# Exploring a minibinder against a carboxymuconolactone decarboxylase family protein

The starting design is a 75-residue, three-helix minibinder set against a largely helical surface of its target, a carboxymuconolactone decarboxylase family protein from Pseudomonadota.

Target: MARTTALKPEQVPADSKPTLDAFTKNIGFTPNMMAAFAQSPIAFNAWATLLGSLSKTLDVKTRDSIGLAVSEVNGCNYCLTVHSFTAEHMAKLPADEIILARKGHANDPKRDAAVQFARKVT

Starting design: YKDKVKRKIRADKEFLRSLIEEEDDDERKEALKNMRSAIDDLEEFVDSLDDDDDDEEILKFIQQTLAMVAVNLIV

Modelled complex:
């Protein structure tokens, strides 16, 4: 199974399709990396389950702030782009808060502690 | 990078095991078990990867989610 090849919707494994379709609907497009991840249905669906559980307990501002901080440490420019987009448009984080999150900080003390901890365990 | 993600998986699983053991609320306990089961599936996937670096960005997304899980578990 070739990870580097972009996949069309009809090439997605049946077990991954509901999850991939939901993700695509949510963000408006299918990232090539998500299509590649979807080639492993058990793992892709497990990842989606974790993300869904997190959305019930962590607010969107905190999730995007963590994503920005961890992506900065990992050097994942793709991840930074996605989280910057969702932080601005969905979480409504001000630009200065997005910059703080990339540095591992936040103005809200609870969010700041969460972001710093996430960065430390990365 | 694969080894780093495997260490994070182990750490999250140990943390979850302790929390599941101590949790009395059935609804929260089930949520913790669901997270444990999903992490088990991710571990199996990571273990199945060759030493091919093509999967590095997927591994970064997995590790990122594991960090969010760790934060969630301490709140």

Binder helix 3 supplies most of the interface, helix 2 lies along the target from F37 to S53, and helix 1 reaches target V121 and T122. All structures and binding effects here are computed, not measured, and may be mistaken.

Each design is built on the best so far, called the reference. Only substitutions that improve on it carry forward.

## Q64F

Does the Q64F variant bind more tightly than the reference?

Prediction: No, about as tightly. On helix 3, phenylalanine gives up hydrogen bonds to target S71 and H83 and shifts its packing from target V70 to I66. Nonpolar contact may offset the lost bonds.

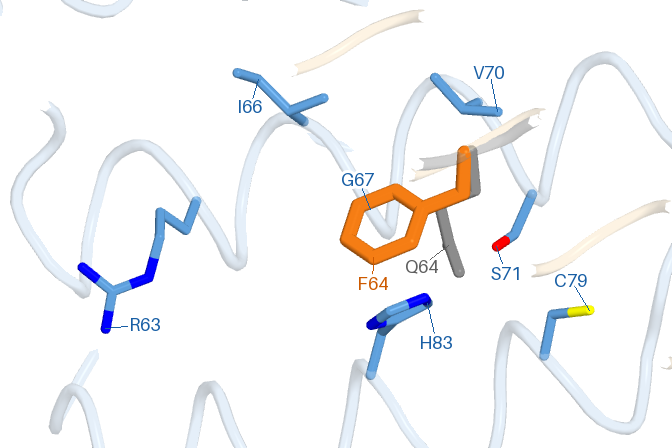
Q64F, with the old side chain gray, the new one orange, and target residues including I66, S71 and H83 blue. In every panel, a dashed line is a polar contact in that particular model; the text counts only contacts that most of the models share.

## F61Y

Does F61Y compromise recognition of the target?

Prediction: No, recognition is essentially unaffected. This helix 3 ring keeps target M33, M34 and W47 but loses Y78 and C79. The remaining aromatic packing apparently suffices.

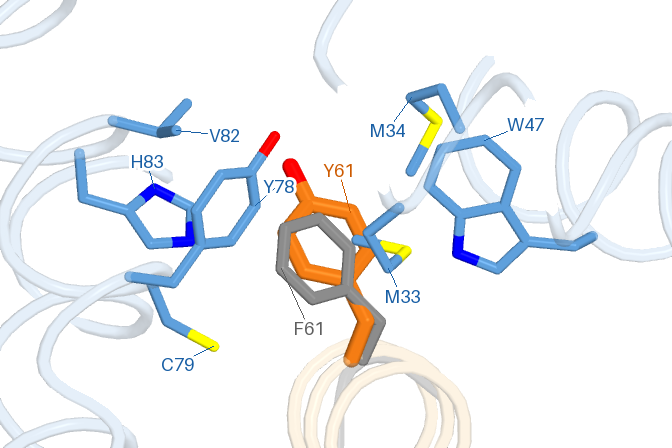
F61Y among target M33, W47 and Y78.

## L42A/I58M

Does binding survive L42A/I58M intact?

Prediction: No, it weakens. In the reference, binder L42 rests against target A43, A46 and W47, and binder I58 against target M33 and F37. The variant cannot be placed reliably. Alanine may leave a hydrophobic gap, but either substitution could be responsible.

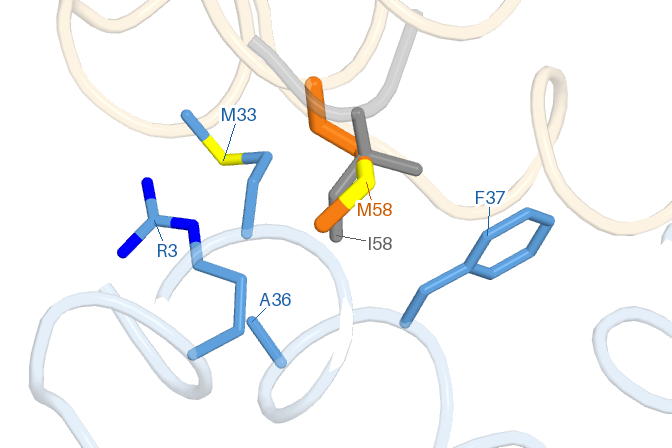
I58M beside target M33, A36 and F37.

## E56A/A70G

How is binding affected by E56A/A70G?

Prediction: Hardly at all. On helix 3, position 56 has no lasting target contact and position 70 only grazes target F117, before and after. Binder F61 loses target M34 without evident cost.

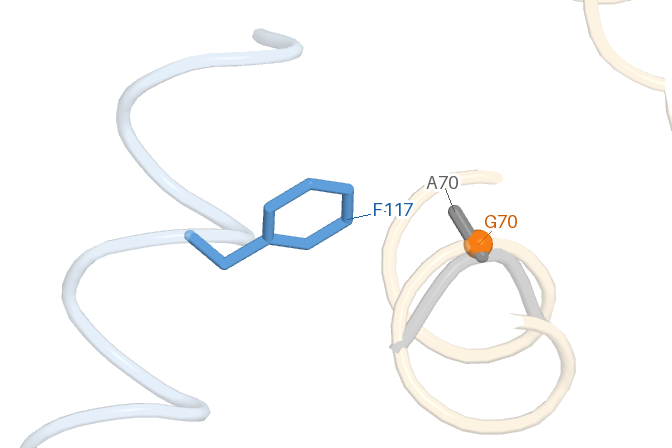
A70G near target F117.

## F45L/I74Y

What is the expected outcome of F45L/I74Y?

Prediction: Probably unchanged binding. Leucine on helix 2 still meets target F37, S40 and A43, and tyrosine on helix 3 still meets target F117. Both sites seem to accept aromatic or aliphatic side chains.

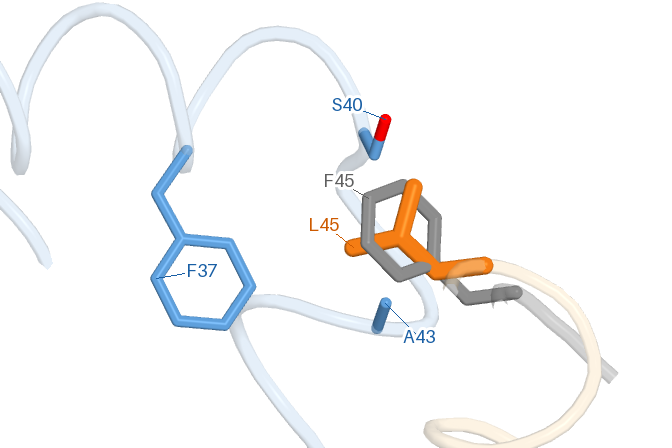
F45L against target F37, S40 and A43.

## D54M/I62L

Would D54M/I62L make a stronger or weaker binder?

Prediction: Stronger. Early in helix 3, aspartate only brushes target R3, whereas methionine settles against target N32, M33 and A36. Position 62 keeps target F37, which binder F61 now also reaches. Methionine's added nonpolar surface plausibly helps, though it is not tested alone. This becomes the reference.

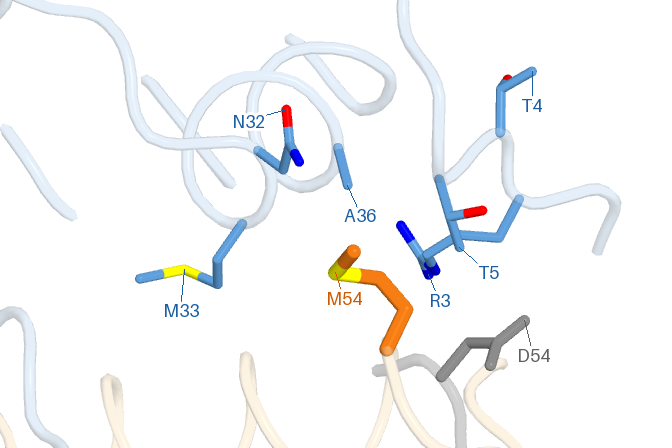
D54M with target R3, N32, M33 and A36.

## Y1M

Does the Y1M variant bind more tightly than the reference?

Prediction: Yes, more tightly. The binder's N-terminal tyrosine has no stable contact in the current reference, and methionine merely skims target N74, so the contacts do not explain the gain. Y1M carries forward.

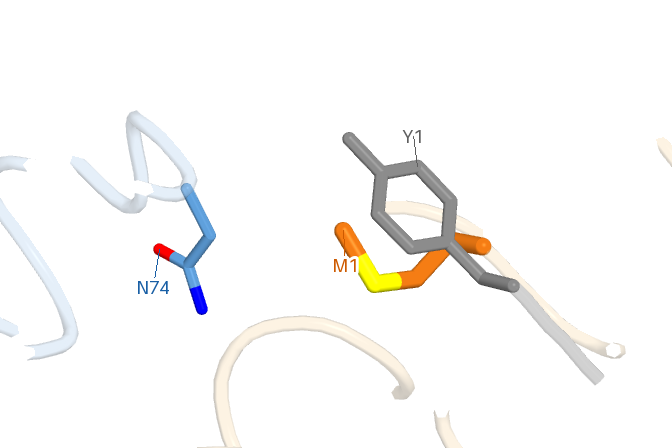
Y1M near target N74.

## E14R/E57I

Does E14R/E57I compromise recognition?

Prediction: No, recognition improves. Position 14 on helix 1 stays out of the interface. On helix 3, isoleucine keeps glutamate's contact with target M33 and adds Y78, neighbors that probably suit a hydrophobic side chain better than a charge. Among other shifts, binder F61 gains target V82 and H83. The pair joins the reference.

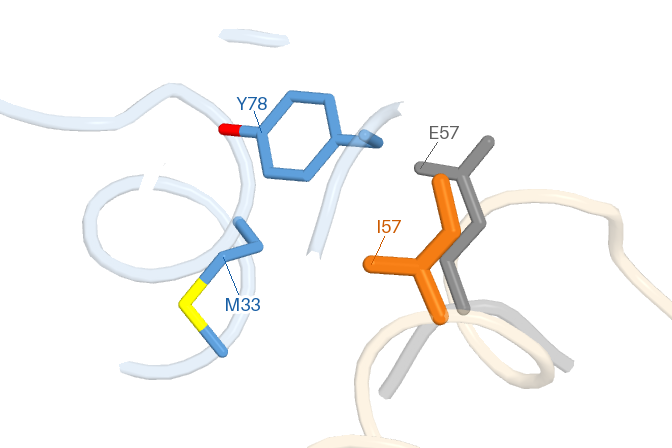
E57I beside target M33 and Y78.

## A31T/D41I

Does binding survive A31T/D41I intact?

Prediction: Yes, and it improves. On helix 2, threonine reaches target S53, where alanine had no lasting contact. Isoleucine keeps target I42 and adds A46, replacing a charge beside nonpolar residues. Either change could help, and both are kept.

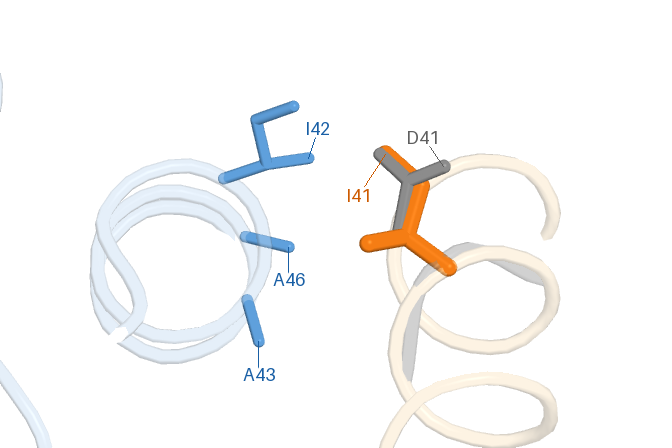
D41I against target I42, A43 and A46.

## I39Y/A67Y

How is binding affected by I39Y/A67Y?

Prediction: Very negatively. Position 39 on helix 2 still meets target L50, while position 67 on helix 3 trades target A118 for V70, V121 and T122. Despite a new hydrogen bond, the rings may crowd the interface: binder K8, T31 and T65 all lose contacts.

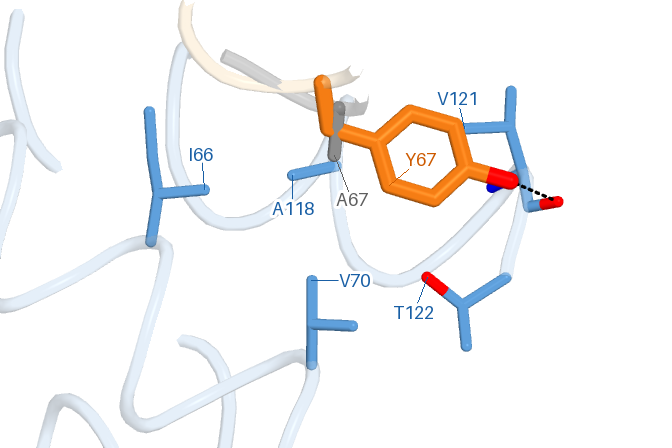
A67Y among target V70, A118, V121 and T122.

## Q64A/V75Q

What is the expected outcome of Q64A/V75Q?

Prediction: Probably improved binding. Alanine retains target V70 but drops the hydrogen bonds to target S71 and H83. The binder's last residue still grazes target T57, and now L58. These contacts do not explain the gain, although, as with Q64F, the bonds seem dispensable, perhaps because burying glutamine costs its bonds to water. Both substitutions carry forward.

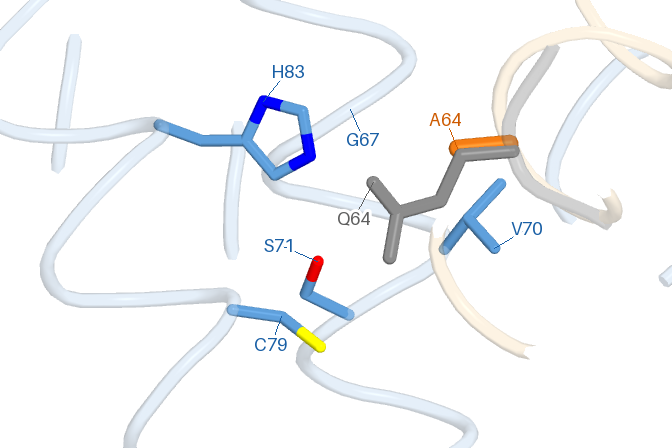
Q64A with target V70, S71 and H83.

## Q63S/V69I

Would Q63S/V69I make a stronger or weaker binder?

Prediction: Neither; it is comparable. On helix 3, serine loses target V70 but preserves the hydrogen bond to target N74. Isoleucine, like valine, lies against target L50 and L54. Each replacement seems to conserve the useful chemistry.

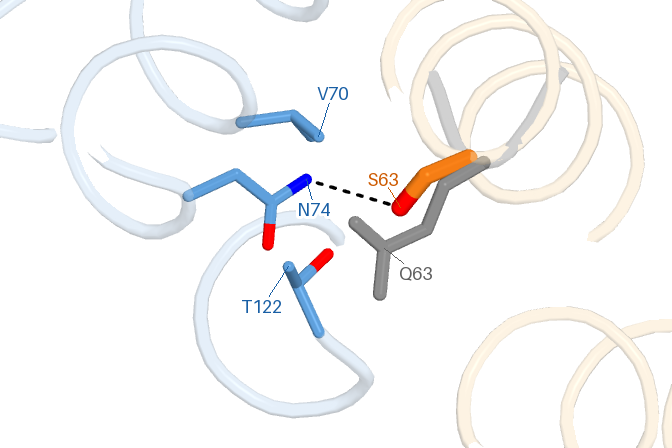
Q63S beside target V70 and N74.

## D52N/V69H

Does the D52N/V69H variant bind more tightly than the reference?

Prediction: No, less tightly. Binder loop position 52 gains only a glancing contact with target R3. Histidine still meets target L50 and L54, but its polar ring probably suits these leucines less than valine or isoleucine does. D52N could also contribute.

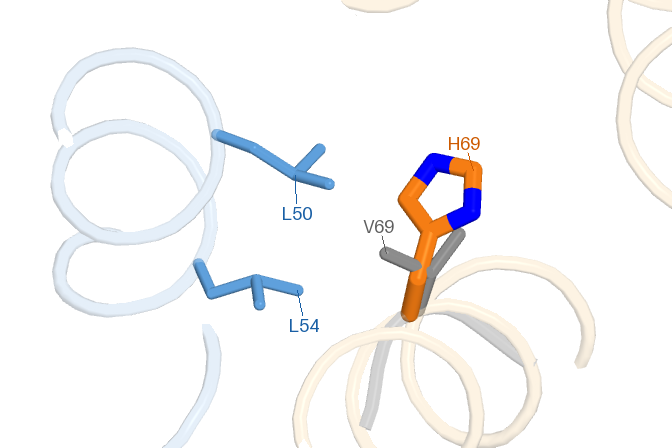
V69H against target L50 and L54.

## K60G

Does K60G compromise recognition?

Prediction: No, recognition holds steady. Lysine on helix 3 lies against target N74 and C76, whereas glycine only brushes target V70 and N74. The lysine's packing apparently adds little.

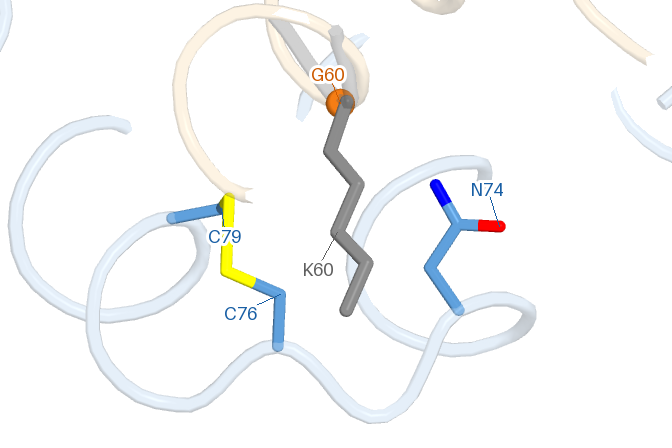
K60G near target N74 and C76.

## D50S/D55N

Does binding survive D50S/D55N intact?

Prediction: Yes, intact. Binder loop position 50 remains off the interface. Neutralizing position 55 on helix 3 removes a salt bridge to target R3, which seems to contribute little.

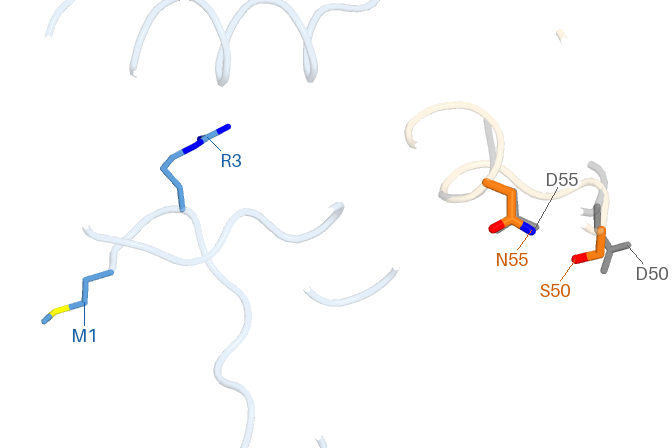
D55N and D50S with target M1 and R3.

## D50S/I74L

How is binding affected by D50S/I74L?

Prediction: It isn't, really. Position 50 again has no lasting partner, and leucine takes over isoleucine's contact with target F117, presumably offering similar hydrophobic surface.

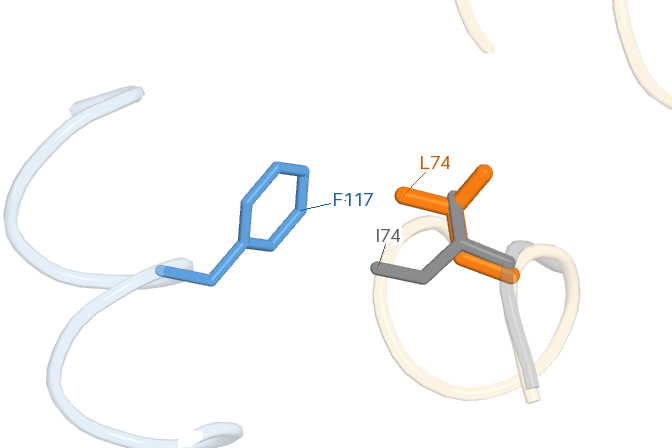
I74L beside target F117.

## L42W/D55Q

What is the expected outcome of L42W/D55Q?

Prediction: Probably greatly diminished binding. Tryptophan keeps target A43 and W47 and adds F37 and L50, but binder M35 and A38 lose contacts, suggesting that its bulk displaces helix 2. Glutamine loses the salt bridge to target R3. That loss is tolerated in D50S/D55N, making tryptophan the likelier cause.

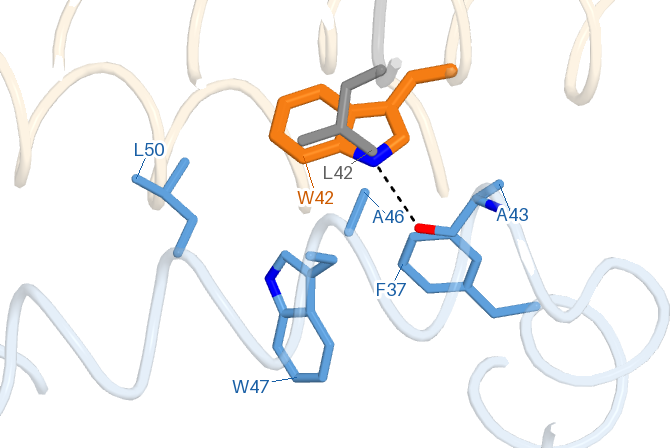
L42W among target F37, A43, W47 and L50.

## K60N/L62F

Would K60N/L62F make a stronger or weaker binder?

Prediction: Weaker. Asparagine keeps lysine's partners, adding target C79 and a hydrogen bond to target N74. Phenylalanine keeps target F37 and W47. The contacts offer no clear cause, though the larger ring may fit poorly between those aromatics.

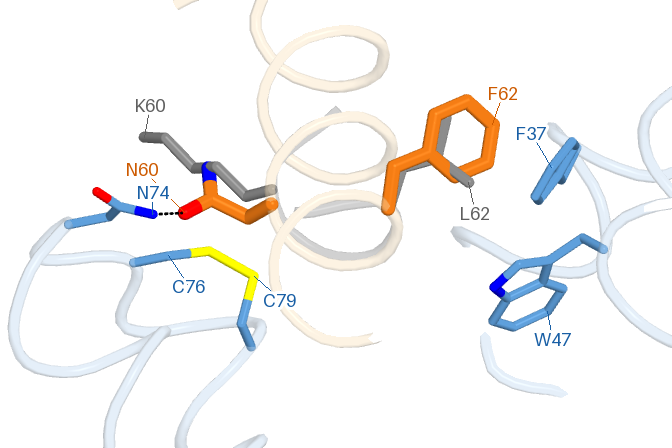
K60N and L62F with target F37, W47, N74 and C79.

## F61L/M68L

Does the F61L/M68L variant bind more tightly than the reference?

Prediction: No, less tightly. Leucine at 61 keeps target M33 but exchanges Y78, C79, V82 and H83 for F37 and W47. Further along helix 3, position 68 retains target L54, R63 and I66 and adds L58. Since F61Y is tolerated, losing the aromatic ring may matter, though M68L cannot be ruled out.

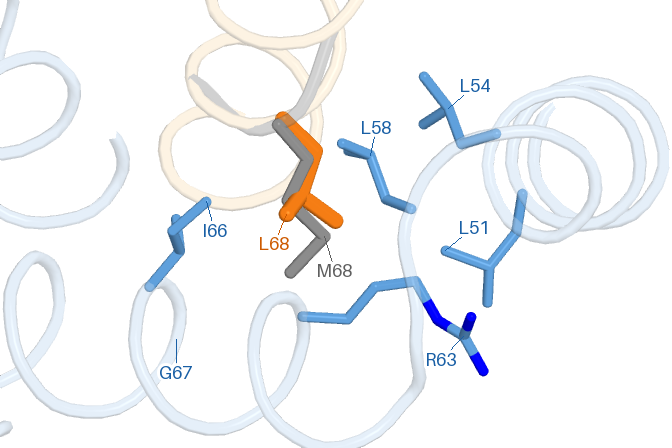
M68L among target L54, L58, R63 and I66.

## What this target wants

The best design combines Y1M/E14R/A31T/D41I/D54M/E57I/I62L/Q64A/V75Q. It is predicted to bind far better than the start, with a confidently modelled interface.

Final design: MKDKVKRKIRADKRFLRSLIEEEDDDERKETLKNMRSAIDILEEFVDSLDDDDMDEIILKFLQATLAMVAVNLIQ

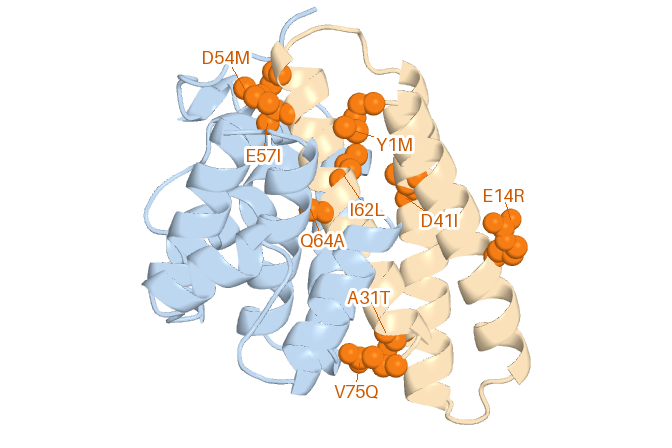
The final complex, with the target pale blue, the binder pale orange and changed side chains as orange spheres.

The predictions favor a snug hydrophobic face on binder helices 2 and 3, though most evidence comes from paired substitutions. At its center, they favor leucines at 42 and 62 against target W47, an aromatic ring at 61, and valine or isoleucine at 69 against target L50 and L54. Around it, they favor nonpolar side chains over acids at 41, 54 and 57, covering target I42, M33 and Y78. Alanine suits binder positions 64 and 67.

Binder positions 45 and 74 accept other hydrophobic residues, while the salt bridge at 55 and the lysine at 60 appear optional. The modelled setbacks argue against shrinking or greatly enlarging 42, adding rings at 62 or at 39 and 67 together, replacing the ring at 61, and putting a polar side chain at 69.